# A nanobody against PhoP, one side chain at a time

We start with a nanobody modelled against PhoP, the alkaline phosphatase synthesis transcriptional regulatory protein of Microcella alkaliphila.

Here is the target: MREGFDSAATITMSAVEPPTPVRLDLSRHAVVRGHTVIPLSVREVEALALLAAEPGRVVRRSELTTAIWGDDPPSGARALDMVIRRIREKLGPGGDAIRSVRGAGFVLVSHPSLEVTARPA

And here is the starting binder: QVQLQESGGGLVQAGGSLRLSCAASGSIADIHLATWYRQAPGKQREWVATMSRYGAKLYASSVEGRFTLSRDNAKNTVYLQMNSLKPEDTAVYYCNLFLGGAFYWGQGTQVTVSS

Here is the predicted structure of the unmutated complex.
């Protein structure tokens, strides 16, 4: 069932202006959400740079952990999951663009709530 | 101030080779990520390859097996060896380095592969 059918509150809610996509600005190490600039850590920037290199390409967990920590990741496999979680939280609705691929890794897909910017100013 | 120097582009016949260089000066920080992009006329910029400071190397499927990343830490330089070049590889190639907590872009170097 579509939730929008079922209540007077749903019916009376005005159409909200289309939300501005969250902008991932790797050049500034930041997520821009409207007027708010949310900084990314070095680890978050490294992970996002690999994921954004070719959207749609699955980046393996080992590729991400090796790129970020080499052969010595802290806290084993959970360190990467925490980095990904923090990125998703910072991206808000755009976080759905980062998909987990069970047994493989992560992929960045196109998402209407996310715009990626990597060009120099 | 960090400065990027790109070099190694030019005109080459199909089947030939070129080596692009991307050197960072003005900082002693290690290069954490080095990425090559390319943009052909009328096309969107596309990712070519990325290397991390720990030696992870990722390549676009269109160049894998033909292009090889390497680095010289003493010179703070990253190389893209491009072998078996095809006319489809014709583009402006851009180096993008992550070092010292920031991204830096080169101005681009033209690679032209004639048939």
């Amino acid at each position: 069932m579509r939730e929008g059918f079922d209540s007077a509150a749903t019916i009376t809610m005005s159409a909200v202006e289309p939300p501005t996509p969250v902008r991932l600005d790797l050049s500034r190490h930041a997520v821009v959400r409207g007027h708010t600039v949310i900084p990314l850590s070095v680890r978050e920037v490294e992970a996002l740079a690999l994921l954004a290199a070719e959207p749609g390409r699955v980046v393996r967990r080992s590729e991400l952990t090796t790129a970020i920590w080499g052969d010595d990741p802290p806290s084993g496999a959970r360190a990467l999951d925490m980095v990904i979680r923090r990125i998703r939280e910072k991206l808000g609705p755009g976080g759905d663009a980062i998909r987990s691929v069970r047994g493989a890794g992560f992929v960045l897909v196109s998402h209407p709530s996310l715009e990626v910017t990597a060009r120099p100013a | 101030q960090v400065q990027l120097q790109e070099s190694g582009g030019g005109l080459v016949q199909a089947g030939g080779s070129l080596r692009l260089s991307c050197a960072a000066s003005g900082s002693i920080a290690d290069i954490h990520l080095a990425t090559w992009y390319r943009q052909a006329p009328g096309k969107q910029r596309e990712w070519v390859a990325t290397m991390s400071r720990y030696g992870a190397k990722l390549y676009a499927s269109s160049v894998e097996g033909r292009f090889t990343l390497s680095r010289d830490n003493a010179k703070n330089t990253v190389y893209l060896q491009m072998n078996s070049l095809k006319p489809e590889d014709t583009a402006v190639y851009y180096c993008n380095l992550f070092l010292g907590g920031a991204f830096y872009w080169g101005q681009g170097t033209q690679v032209t592969v004639s048939s």

Every structure and outcome that follows is a computed prediction, untested by experiment. Numbering runs sequentially along each chain, with no antibody scheme.

In the binder's CDR1, His32 hydrogen-bonds to target Glu46, and Leu33 rests against target Glu46 and Leu50. CDR2 lays Ser52, Tyr54, Ala56 and Leu58 mainly along the target's stretch from Glu63 to Gly70. In CDR3, Phe98 covers target Val42, Val45 and Glu46, while Phe103 meets target Leu26, Ser27 and Val45. The framework contributes Trp47 and Trp105.

Each round mutates the parent sequence, meaning the best design so far.

## CDR1 and CDR2 on the target's helices

In round one, binder His32 to Arg is likely an improvement. Histidine offers target Glu46 a hydrogen bond; arginine forms a salt bridge with it and also leans on target Val42. That pairing apparently outweighs the nearby positive charge of target Arg43. Binder Ser52 also gains a hydrogen bond to the backbone of target Ala67. Arg32 joins the parent sequence.

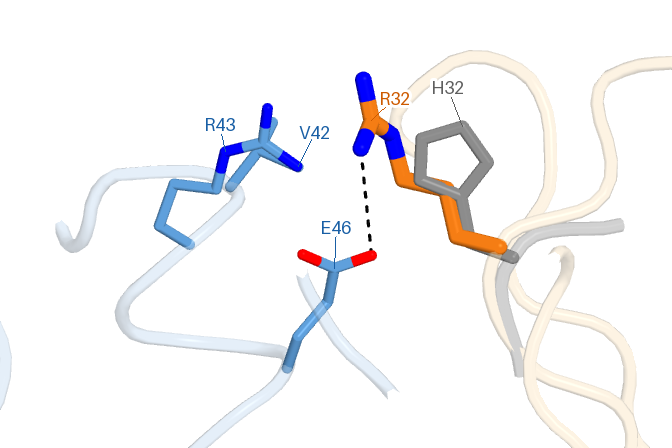
His32 to Arg, with the old side chain gray, the new one orange, and target Val42, Arg43 and Glu46 blue. Throughout, dashed lines are the polar contacts of just the one model drawn; the text counts only contacts that most of the models share.

Adding Leu33 to Phe and Ser52 to Leu to the binder should make predicted binding far weaker. In the parent, Leu33 touches target Glu46 and Ser52 sits against target Ala67. Both replacements are larger, so crowding is plausible, but the variant cannot be placed reliably enough to tell.

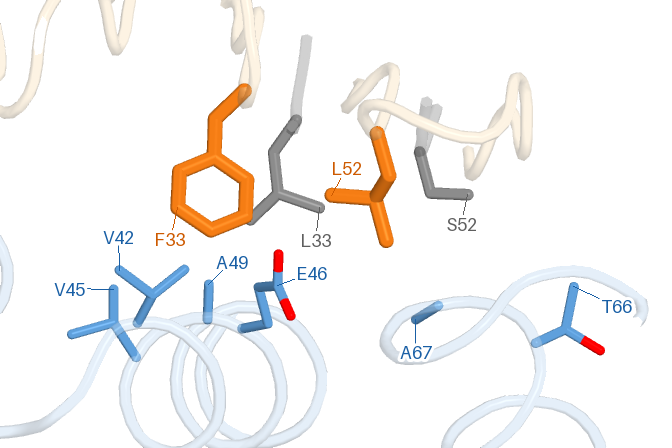
Leu33 to Phe and Ser52 to Leu, with target Val45, Glu46, Thr66 and Ala67.

According to the prediction, Ser52 to Arg with Leu58 to Phe makes the binder much worse at holding the target. We give up the serine that bonds to target Ala67 and the leucine that meets target Leu50. No dependable arrangement emerges, and either mutation could be responsible.

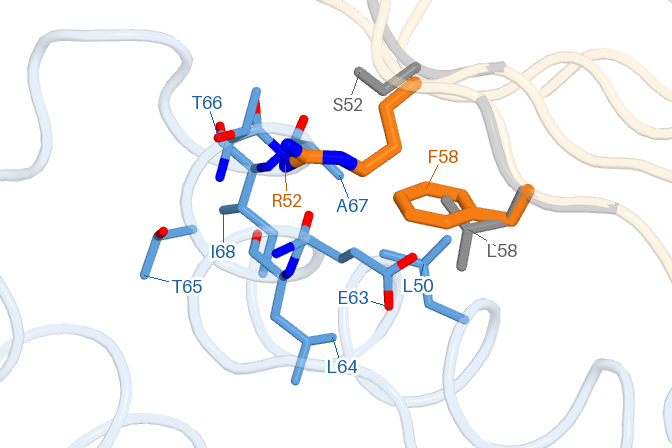
Ser52 to Arg and Leu58 to Phe, laid onto the parent's pose beside target Leu50, Glu63 and Ala67.

The expected effect on affinity of binder Ala56 to Tyr is detrimental. Alanine touches target Thr66 and Ala67; tyrosine keeps both and adds packing and a hydrogen bond with target Glu63. These contacts do not explain the loss, and the parent keeps its alanine.

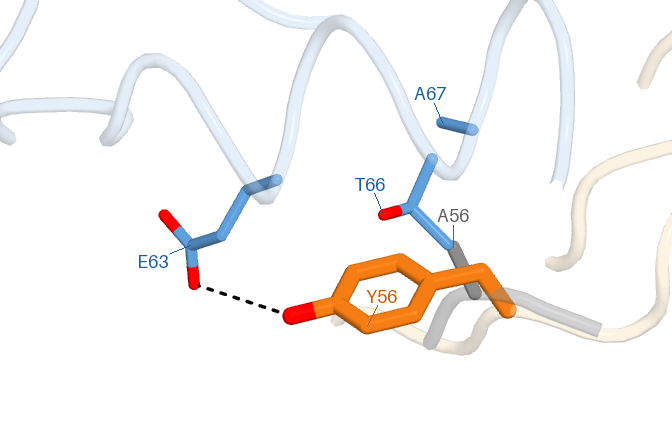
Ala56 to Tyr, beside target Glu63, Thr66 and Ala67.

## CDR3 and its neighbouring loops

Binder Leu33 to Val with Phe103 to Leu is likely a large setback. The parent's Leu33 lies against target Glu46, and its Phe103 against target Leu26, His29 and Val45. Both replacements are hydrophobic but smaller, so they may fall short of their partners, though the modelled complex is too uncertain to show it.

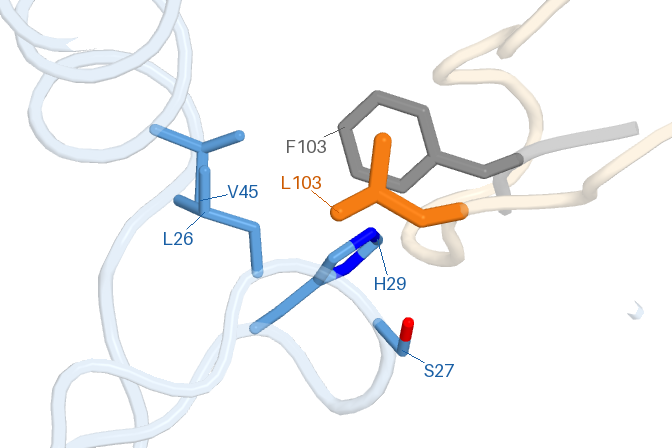
Phe103 to Leu, with target Leu26, Ser27, His29 and Val45.

Changing binder Arg32 to Leu should make computed binding much weaker. The salt bridge to target Glu46 disappears, and leucine only grazes that residue and target Val42. Because this mutation comes alone, we can order the options: arginine, then histidine, then leucine. The natural inference is that the target's carboxylate favors a polar partner, ideally a positive one.

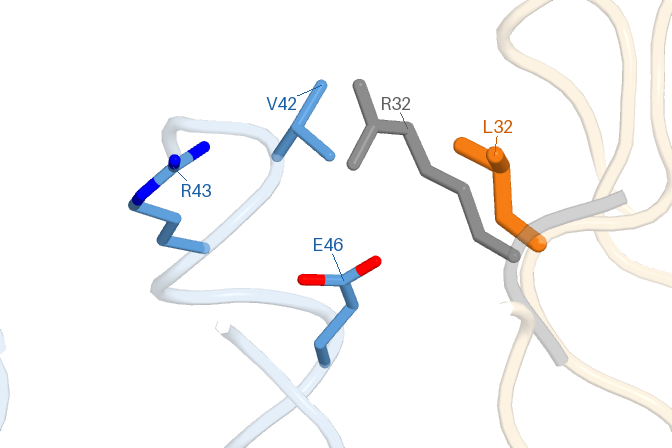
Arg32 to Leu, beside target Val42, Arg43 and Glu46.

By the prediction, Tyr54 to Ser with Phe103 to Arg leaves the binder far worse at holding the target, without a trustworthy placement. It loses the ring covering target Ile68, Trp69 and Gly70, and carries a charge where phenylalanine met target Leu26 and Val45. Either change could cost nonpolar packing.

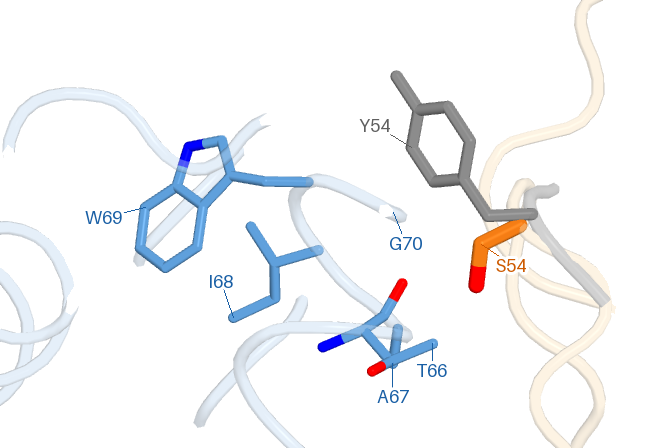
Tyr54 to Ser, laid onto the parent's pose near target Ile68, Trp69 and Gly70.

For binder Ala56 to Leu with Phe103 to Met, the predicted effect on affinity is beneficial. Leu56 keeps target Ala67 and trades target Thr66 for Glu63. Met103 keeps target Leu26, trades target Val45 for Ser27, and hydrogen-bonds through its backbone to target His29.

Elsewhere, binder Leu33 regains target Leu50 and binder Arg45 reaches target Ala118. Binder Arg32 is no longer close to target Arg43, while binder Ser52 loses its hydrogen bond. Flexible hydrophobic side chains may let the whole interface settle, but we cannot divide the credit. Both mutations enter the parent sequence.

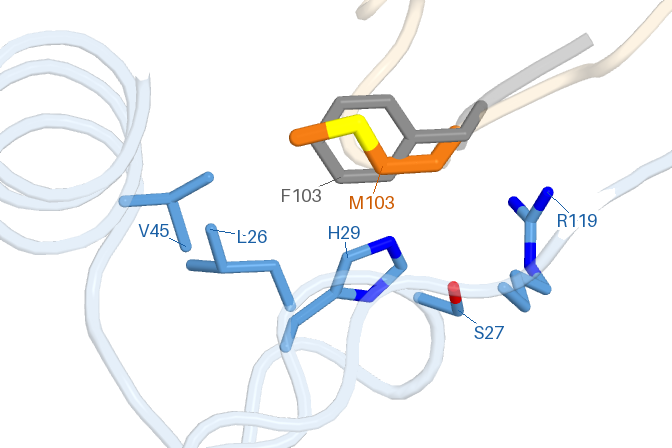
Phe103 to Met, with target Leu26, Ser27, His29 and Val45.

## The edges of the interface

Binder Tyr54 to His is likely a wash. Histidine still lies against target Trp69 and Gly70, and replaces packing on target Ile68 with a hydrogen bond to its backbone. Binder Phe98 also picks up target His29. Either ring seems to serve this spot at a helix's end, and Tyr54 stays.

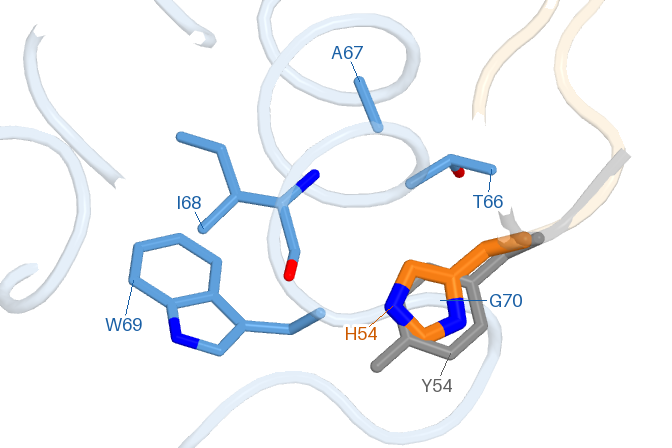
Tyr54 to His, beside target Ile68, Trp69 and Gly70.

Introducing Leu58 to Tyr and Met103 to Phe into the binder should make modelled binding far weaker. The parent's Leu58 touches target Leu50 and Glu63, and its Met103 target Leu26 and Ser27; the variant finds no convincing fit. Earlier parents accommodate Phe103, which casts suspicion on the bulkier Tyr58 without isolating it.

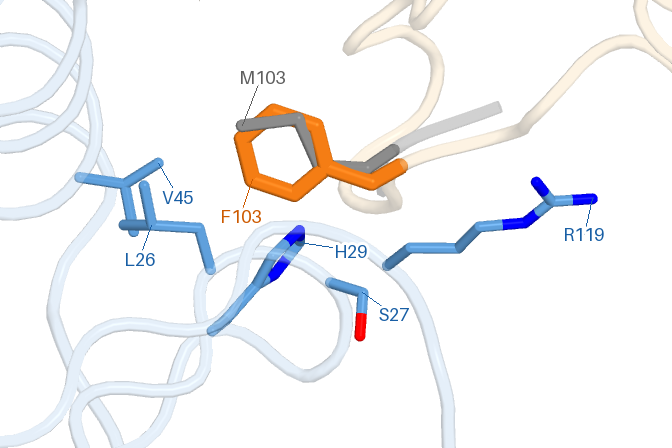
Met103 to Phe, with target Leu26, Ser27, His29 and Val45.

According to the prediction, Asp30 to Glu with Ala102 to Arg makes the binder better at holding the target. Binder position 30 has no lasting target contact before or after. Ala102 only brushes target His29, whereas the longer arginine lies against it. That packing may help, although an indirect contribution from Glu30 remains possible. We carry both forward.

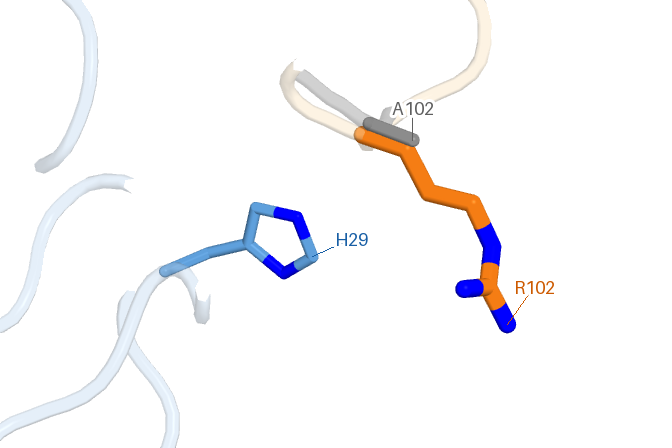
Ala102 to Arg, beside target His29.

## Around target Glu46 and Ala67

The computed effect on affinity of binder Arg32 to Ile with Leu33 to Lys is strongly detrimental. Isoleucine cannot form the salt bridge to target Glu46, and lysine puts a charge where leucine met the hydrophobic target Leu50. The variant's position is unresolved, but moving the positive charge along by one residue appears to be no substitute.

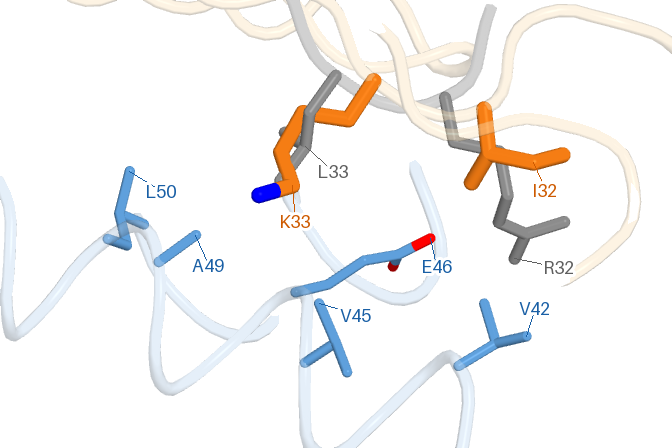
Arg32 to Ile and Leu33 to Lys, with target Val42, Glu46 and Leu50.

Binder Ser52 to Tyr with Leu56 to Lys is likely a major setback. Tyr52 still touches target Ala67 and adds hydrogen bonds to the backbone of target Glu46 and Leu50. Lys56 keeps leucine's partners and forms a salt bridge with target Glu63.

But the whole binder shifts. Its Leu33 leaves target Glu46 and Leu50, its Trp47 exchanges target Ala53 for Arg119 and Pro120, and its Tyr37 meets target Ser27. Attractive new bonds apparently fail to repay the disturbed packing.

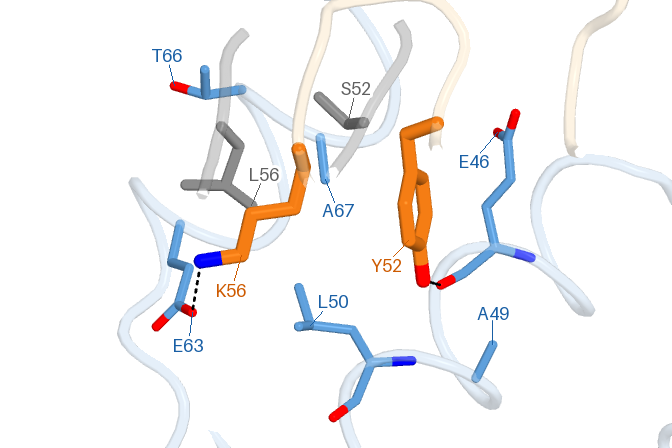
Ser52 to Tyr and Leu56 to Lys, with target Glu46, Leu50, Glu63 and Ala67.

Adding Leu33 to His and Ser52 to Ile to the binder is expected to make binding much weaker. A polar ring replaces the leucine on target Glu46 and Leu50, and a branched side chain replaces the serine on target Ala67. Both could fit poorly, though we have no reliable structure to check.

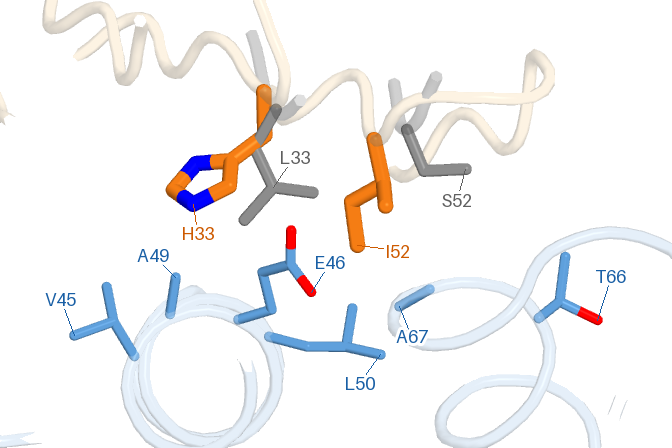
Leu33 to His and Ser52 to Ile, with target Glu46, Leu50 and Ala67.

The prediction has Arg32 to Ile with Tyr54 to Gly making the binder far worse at holding the target, with its placement in doubt. We remove both the charge that pairs with target Glu46 and the ring spanning target Ile68 to Gly70, plausibly loosening separate anchors at once.

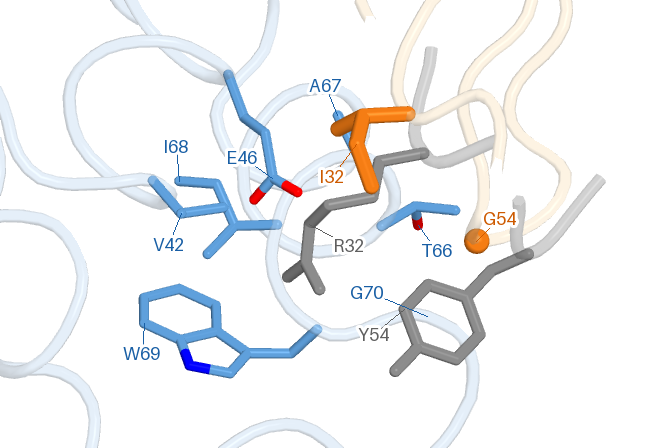
Arg32 to Ile and Tyr54 to Gly, with target Val42, Glu46, Ile68 and Trp69.

For binder Phe98 to Leu with Met103 to Phe, the expected effect on affinity is sharply detrimental. Phe98 spans target Val42, Val45 and Glu46, of which leucine retains only Val45. Phe103 adds target Val45 but loses the backbone hydrogen bond to target His29, which binder Gly101 now supplies. Thinner coverage of the helix may matter, but so may the rearranged loop.

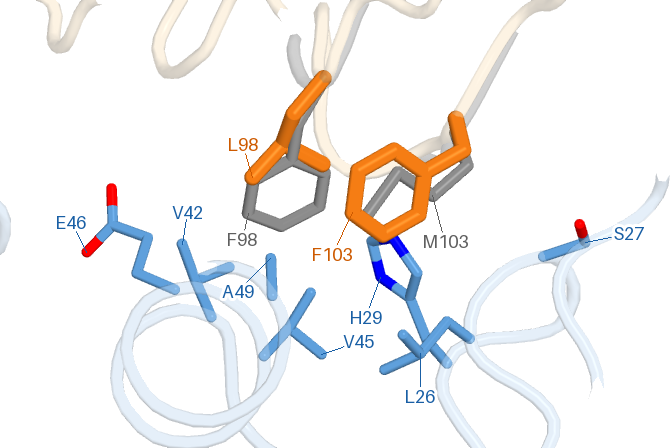
Phe98 to Leu and Met103 to Phe, with target His29, Val42, Val45 and Glu46.

Binder Ser52 to Tyr with Tyr59 to Leu is likely a large setback. Binder position 59 has no stable target contact either way, while position 52 moves from target Ala67 to Glu46. The binder shifts, pulling its Leu33 off target Leu50, its Trp47 off target Arg57 and its Leu56 off target Glu63. Both rounds containing Tyr52 displace the binder, which suggests the ring lacks room.

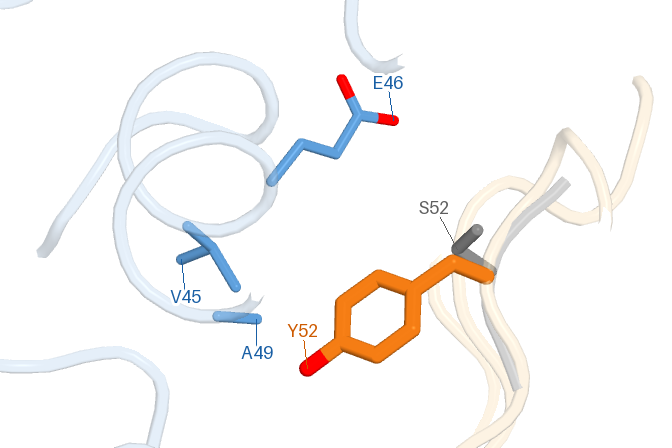
Ser52 to Tyr, with the parent laid onto the new pose near target Val45, Glu46 and Ala49.

## The whole interface

The best design comes from round eleven and carries Asp30 to Glu, His32 to Arg, Ala56 to Leu, Ala102 to Arg and Phe103 to Met. It is predicted to be far better than the start, with a confidently modelled interface.

Here is its sequence: QVQLQESGGGLVQAGGSLRLSCAASGSIAEIRLATWYRQAPGKQREWVATMSRYGLKLYASSVEGRFTLSRDNAKNTVYLQMNSLKPEDTAVYYCNLFLGGRMYWGQGTQVTVSS

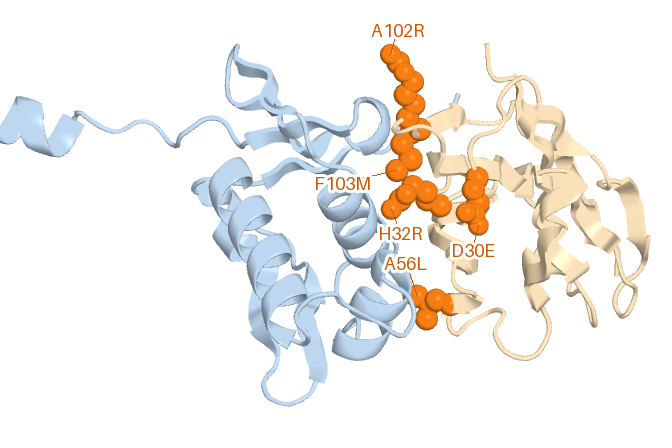
The final complex, with the target pale blue, the binder pale orange and the mutated side chains as orange spheres.

So what does this target want? Most clearly, the predictions favor a long, positive side chain at binder position 32, paired with target Glu46. Around it they favor the binder's hydrophobic Leu33 and broad Phe98. Along CDR2 they favor a small serine at 52, a tyrosine or histidine ring at 54, and leucines at 56 and 58. Against target Leu26, Ser27 and His29, the preferred design offers Met103, with Arg102 alongside. Binder Trp47 and Trp105 supply framework contacts but are never varied.

The predictions argue against aliphatic residues at binder position 32 and tyrosine at 56. More tentatively, since the evidence comes from paired mutations, they discourage replacing Leu33, enlarging Ser52, putting an aromatic ring at 58, or removing the rings at 54 and 98. They favor adding contacts while the existing packing stays in place.